Tuning a minibinder against a fungal cyanovirin-N domain protein

The target is a cyanovirin-N domain-containing protein from the fungus Favolaschia claudopus. The site lies mostly on its strands, where hydrophobic side chains sit among charged ones. Our binder is a helical miniprotein of 65 residues. Every structure and outcome here is computed, and none is measured at the bench.

Target sequence: MHFFQTLTSFILASTCIGAAHALAVPDNNNALALRSPGELEARSNAAATCTLWTLIPNTANLRASCDTVDHKPHLTEIPISNCVANRNGGLACQKNGGAGGSCVFYDIKFGSTFFAISAHCKDDKGEIVTTVNFDMNQCFSNENGNLTC

Starting binder: MEEPNLSEKLLREQGLTDDEIFEFFQFMGAKGKLPRINSLRSFSSREERKAFLREAVAEWRRAKA

Here is the predicted structure of the unmutated complex.
Amino acid sequence: MHFFQTLTSFILASTCIGAAHALAVPDNNNALALRSPGELEARSNAAATCTLWTLIPNTANLRASCDTVDHKPHLTEIPISNCVANRNGGLACQKNGGAGGSCVFYDIKFGSTFFAISAHCKDDKGEIVTTVNFDMNQCFSNENGNLTC
Amino acid sequence: MEEPNLSEKLLREQGLTDDEIFEFFQFMGAKGKLPRINSLRSFSSREERKAFLREAVAEWRRAKA
């Protein structure tokens, strides 16, 4: 008695099509030259184009699904320390801020316009300061599907 | 405004120092249990929370040994 099995093979097209570095055609509109660039510093707004935020267990790493410029979801991961500092027990946005060394993060929350996290951090005296629902959206941006600051 | 963290208070009442509480929070964070112990509504009573924390501290101390 022989069973033949039909394999429905989906060939995974796991080859990245998007390795092409498109030469950016310079915008013939020089709009940013007219403004104070520091005052036009946009808040990082990763929540607008990223979702499914996860705090990875045993780490201080964020994971999310972020849209590429081609509107495709891209799984990305970044240490919180790359973008957040502990300033005397309080959280602040700072590139390479290193908050993961002195904070324990928990309780990530997110929606279409925000993502936030809570933490227990040591202050300069070694005492615990607890922050609830720190606005992470001001610290992270999405750069073509990759979390950055 | 911000409410006092009840679990943090109970841990201090057990005699844990801030250094010990922080290390305990790291331990519980690695187990994914910080949301539960930090939420006001995760336990049906103060005594249930206190009993849970006492056992979790004992587990943490055993893991350190």

At the start, the binder's second helix lies across target V104, H120, K122 and I128. Its first helix reaches target T130, and its third meets target V104, Y106 and H120. Each step makes substitutions in the parent, the best design so far.

Step 1. Could D18->Y/I21->R give the binder a tighter hold on the target?

Result: No, the predicted hold is looser. On the binder's second helix, Y18 spreads over more of the target but trades a hydrogen bond to the target's I128 backbone for one to its D123 backbone. R21 only grazes target I128, where isoleucine packs in the parent. Either loss could be responsible.

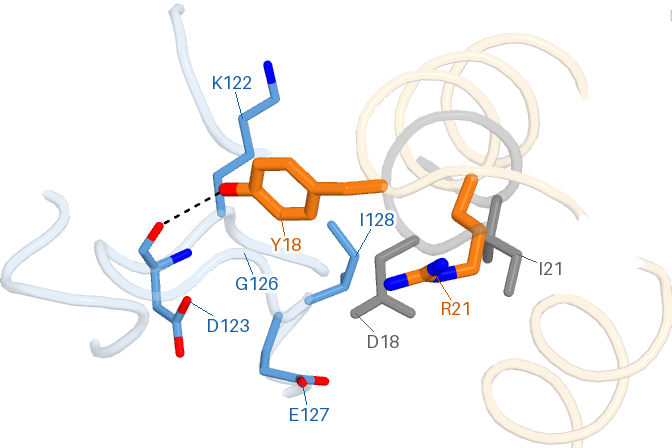
D18->Y/I21->R, with old side chains in gray, new ones in orange, and target residues including D123 and I128 in blue. In every panel, a dashed line is a polar contact in that particular model; some don't hold up in repeat predictions, and the text doesn't count them.

Step 2. What is D18->E likely to do to binding?

Result: Likely enhance it, according to the model. The longer acid keeps the hydrogen bond to the target's I128 backbone and still rests against target E127, though no longer against I128. Binder E8 also gains a hydrogen bond to target H120, which may contribute. This variant becomes the parent.

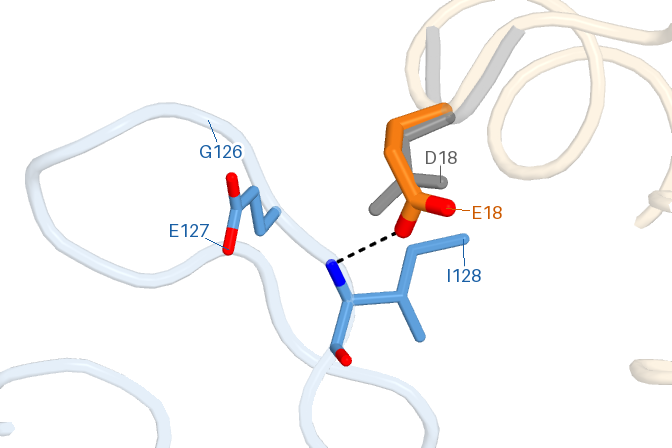
D18->E beside target G126, E127 and I128.

Step 3. Does the F22->A variant retain, exceed or fall short of the parent's binding?

Result: It is predicted to fall far short. From the second helix, the parent's ring covers target S102, C103, V104, K122 and I128. With alanine, the binder cannot be placed reliably, suggesting that this broad contact anchors it.

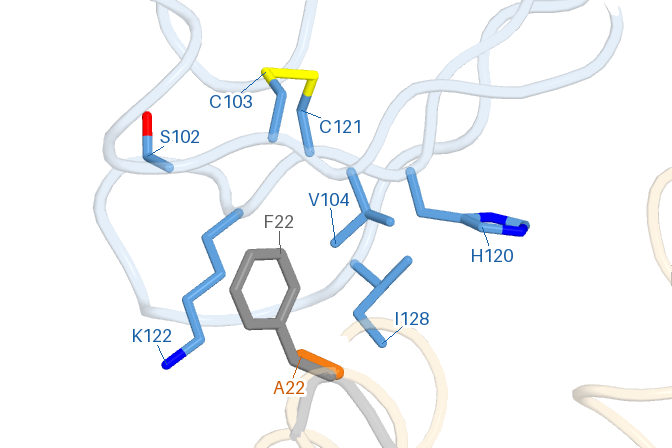
F22->A laid onto the parent's pose, near target S102, V104, K122 and I128.

Step 4. Does R12->L/L34->V leave binding unchanged?

Result: No, predicted binding drops sharply, and the pose becomes uncertain. In the parent, R12 on the first helix only brushes target I128, while L34 on the third sits against target V104 and Y106. A shorter valine may miss that hydrophobic pair, but neither substitution is tested alone.

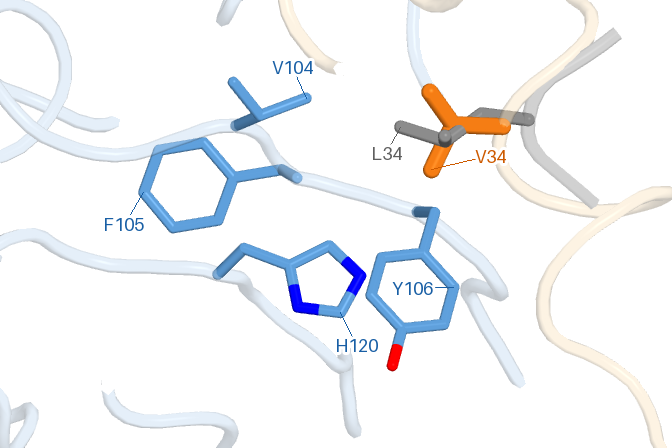
L34->V near target V104, F105 and Y106.

Step 5. Could E18->F tighten the binder's hold?

Result: No, the modelled hold is much looser, with no dependable pose. The parent's glutamate hydrogen bonds to the target's I128 backbone. A phenylalanine side chain has no polar group to do the same, which may explain the loss.

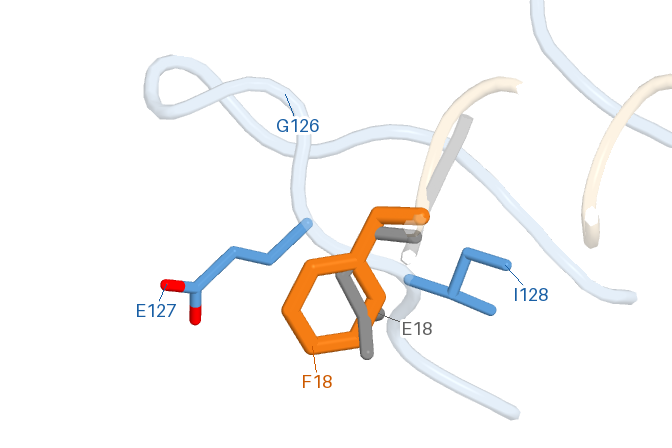
E18->F alongside target G126, E127 and I128.

Step 6. How is F25->N likely to affect binding?

Result: It is expected to diminish it greatly. Binder F25, a helical turn beyond F22, lies against target H120 and I128. Small, polar asparagine probably cannot cover that surface, and the model finds no convincing placement for the variant.

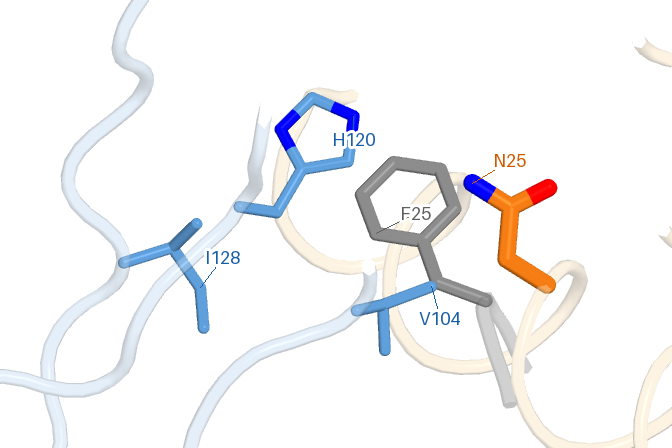
F25->N with target V104, H120 and I128.

Step 7. Does the D19->E variant match, beat or trail the parent's binding?

Result: It roughly matches it in the prediction. Either acid on the second helix forms a salt bridge with target K122, whose flexible side chain may accommodate both lengths. The parent keeps D19.

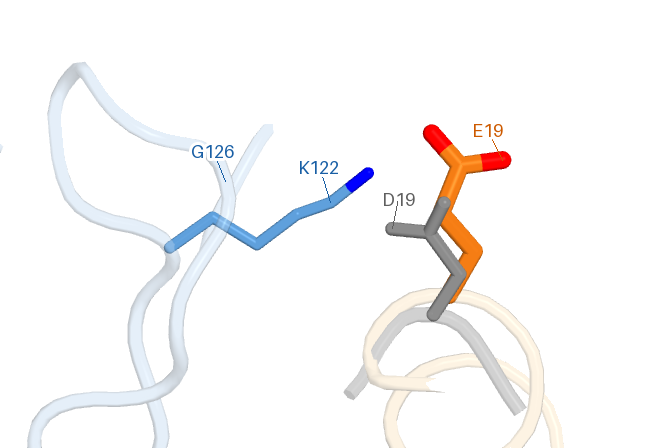
D19->E next to target K122 and G126.

Step 8. Does binding stay the same with E8->L?

Result: No, predicted binding goes up. This first-helix position gives up hydrogen bonds to target H120 and T130 and nestles against target I128, while binder R12 gains a hydrogen bond to that residue's backbone. Surface hydrogen bonds compete with water, so covering a hydrophobic side chain may be worth more. L8 joins E18 in the parent.

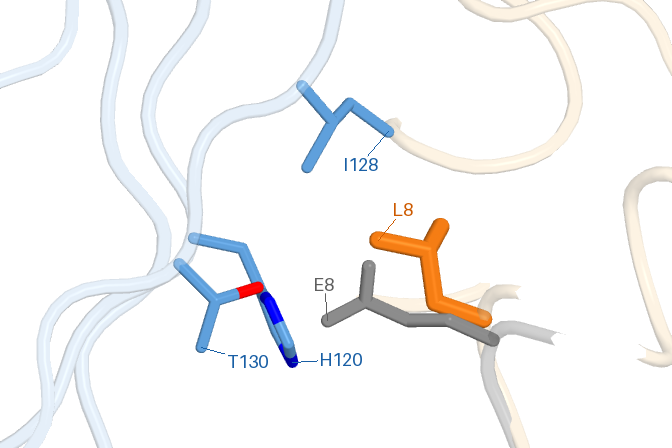
E8->L among target H120, I128 and T130.

Step 9. Could F22->I give the binder a firmer grip?

Result: No, the computed grip is far weaker. Isoleucine touches target V104, H120, K122 and I128 but misses S102 and C103, and binder F25 loses its packing against target I128. Hydrophobicity alone seems insufficient without the ring's reach and flat shape.

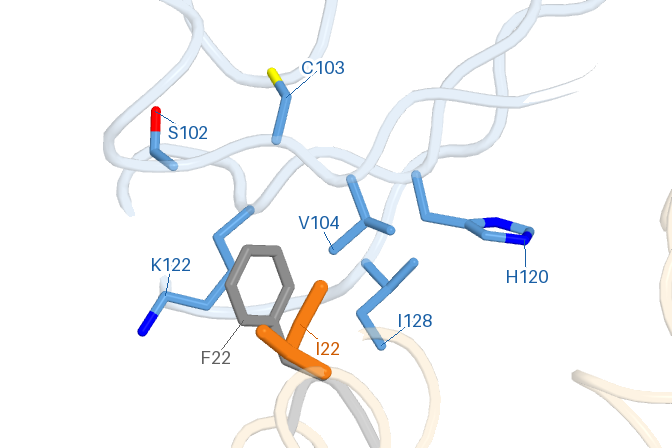
F22->I facing target S102, C103, V104 and K122.

Step 10. What is the likely effect of F22->R/F25->L on binding?

Result: A large predicted loss, with no trustworthy pose. The second helix loses both rings that cover the target patch around V104, H120 and I128, and gains a charge there. This step cannot divide the cost between the substitutions.

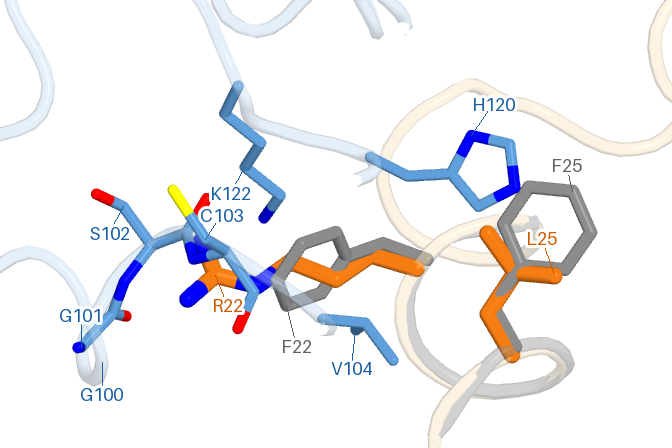
F22->R/F25->L laid onto the parent's pose, near target S102, V104, H120 and K122.

Step 11. Does the I37->V variant keep, surpass or fall below the parent's binding?

Result: It keeps about the same predicted binding. Neither side chain at this third-helix position makes lasting contact with the target, so trimming one carbon plausibly matters little. I37 stays.

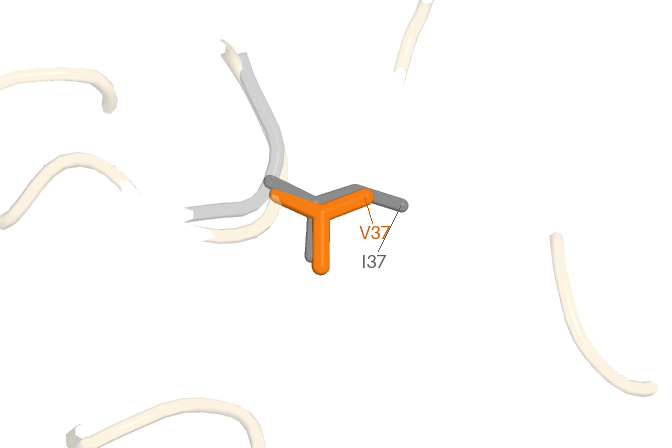
I37->V, with no target residue close enough to draw.

Step 12. Is binding unchanged by L8->S/F22->L?

Result: No, modelled binding falls steeply, and the binder has no reliable placement. Serine removes the hydrophobic side chain that meets target I128, while leucine replaces the ring spanning target S102 to V104. Both may contribute.

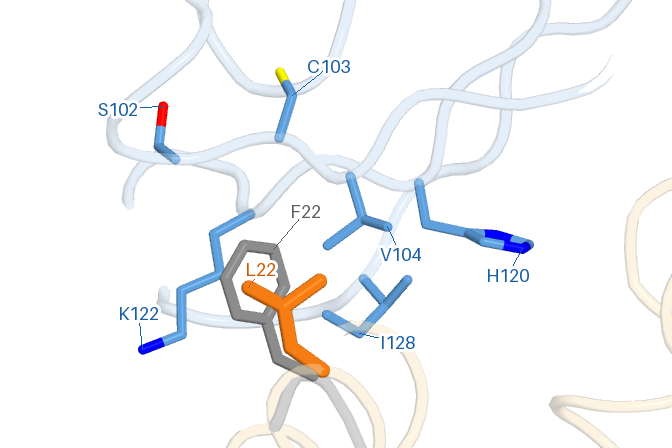
F22->L near target S102, C103, V104 and K122.

Step 13. Could E18->N/G29->T strengthen the hold?

Result: No, a much weaker hold is predicted. Binder N18 lies against target E127 and I128 but lacks the backbone hydrogen bond. Farther along the helix, T29 skims target V104 and F105 where glycine skims target P57, and binder F25 stops packing against target I128. The missing bond is a plausible cause, though threonine could also be responsible.

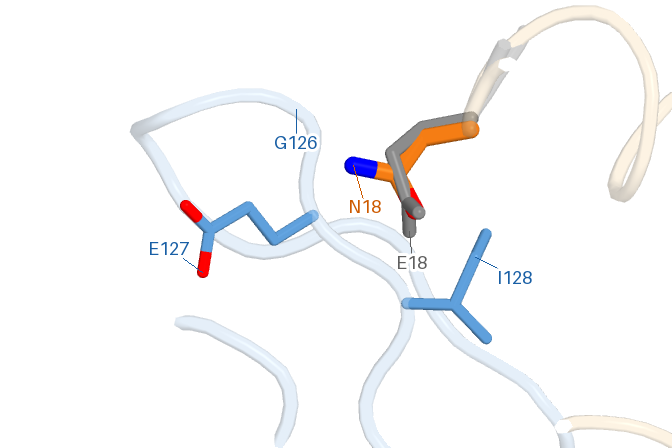
E18->N beside target G126, E127 and I128.

Step 14. What is F22->R alone likely to do to binding?

Result: Likely diminish it severely, by the model's estimate. No dependable pose emerges even with binder F25 intact. A flexible, charged side chain appears a poor replacement for a ring seated against target V104 and the positively charged K122.

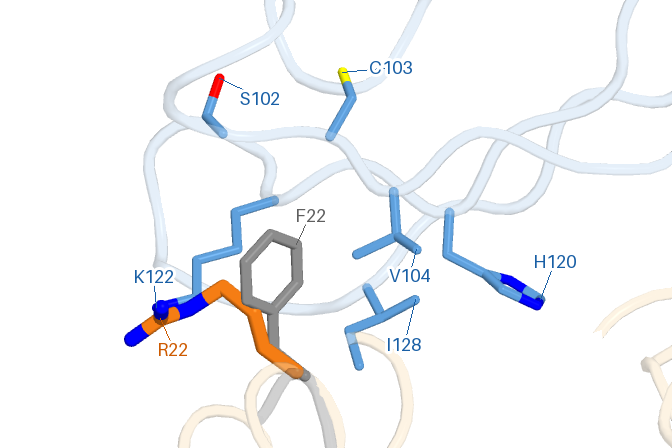
F22->R laid onto the parent's pose, by target V104, H120 and K122.

Step 15. Does F25->M/A30->P retain, exceed or fall short of the parent's binding?

Result: It falls short in the prediction. Binder M25 keeps contact with target H120 but exchanges I128 for V104. P30 presses on target N58, which alanine only brushes, yet proline can distort a helix. Either change might account for the decline.

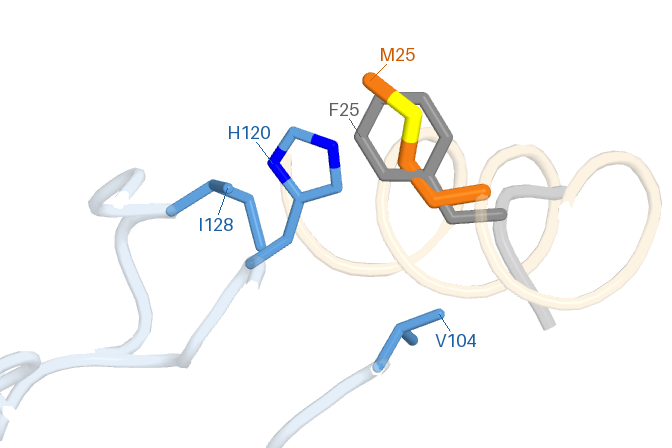
F25->M among target V104, H120 and I128.

Step 16. Does L8->F leave binding where it is?

Result: No, computed binding goes down a long way. The ring keeps target I128 and adds H120, but binder R12 loses its hydrogen bond to the target backbone. Extra bulk may shift the first helix, though the contacts hardly explain so large a drop.

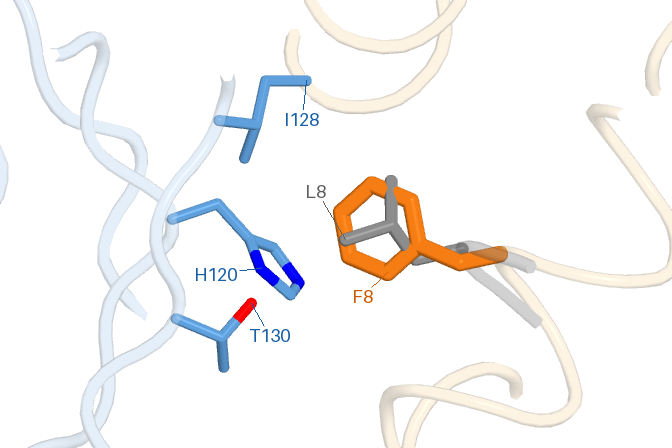
L8->F near target H120, I128 and T130.

Step 17. Could K33->E/P35->S give the binder a tighter hold?

Result: Yes, the predicted hold is tighter. On the third helix, S35 hydrogen bonds to target D107, which proline scarcely reaches, and binder N38 adds packing against target H120. Position 33 has no lasting target contact before or after. The serine hydroxyl is a tempting explanation, but it is not tested alone. Both substitutions are kept.

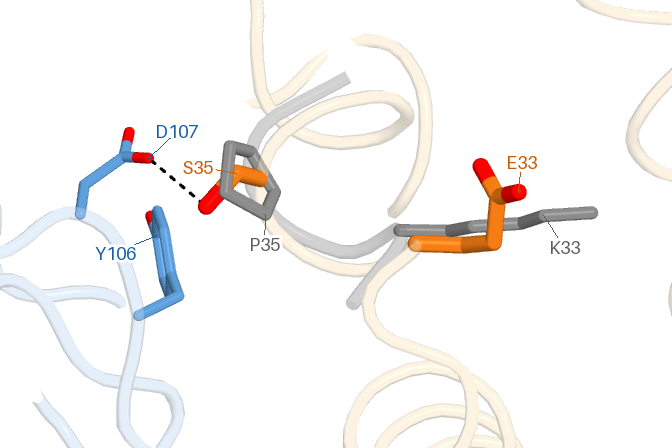
K33->E/P35->S with target Y106 and D107.

The best design carries E8->L/D18->E/K33->E/P35->S. It is predicted to bind far better than the starting binder, with a confidently modelled interface.

Final binder: MEEPNLSLKLLREQGLTEDEIFEFFQFMGAKGELSRINSLRSFSSREERKAFLREAVAEWRRAKA

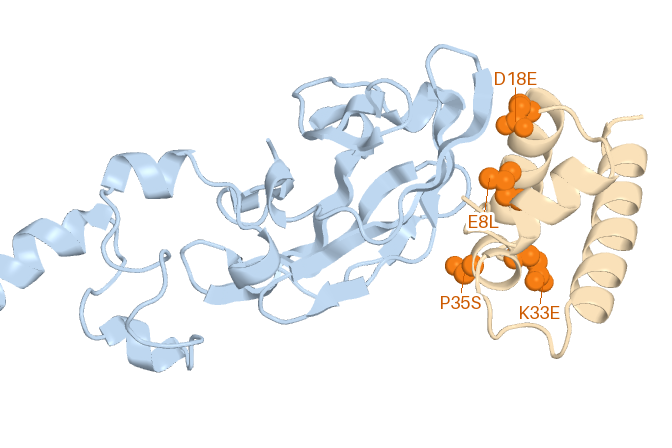
The final complex, with the target in pale blue, the binder in pale orange and side chains that differ from the start as orange spheres.

What does this target want? The predictions favor an aromatic center, with binder F22 over target S102, C103, V104 and K122, and binder F25 against target V104, H120 and I128. Aliphatic side chains flank it: binder L8 and I21 on target I128, and binder L34 on target V104 and Y106. The case for I21 and L34 is less certain, since each changes only as half of a pair.

Around that center, the predictions favor well-placed polar partners. Binder E18 and R12 hydrogen bond to the target's I128 backbone, either acid at binder position 19 pairs with target K122, and binder S35 and N38 bond to target D107 and H120, respectively. They argue against shrinking or charging F22, putting a small polar residue at position 25, replacing the acid at position 18 with a neutral side chain, or enlarging L8 to an aromatic ring.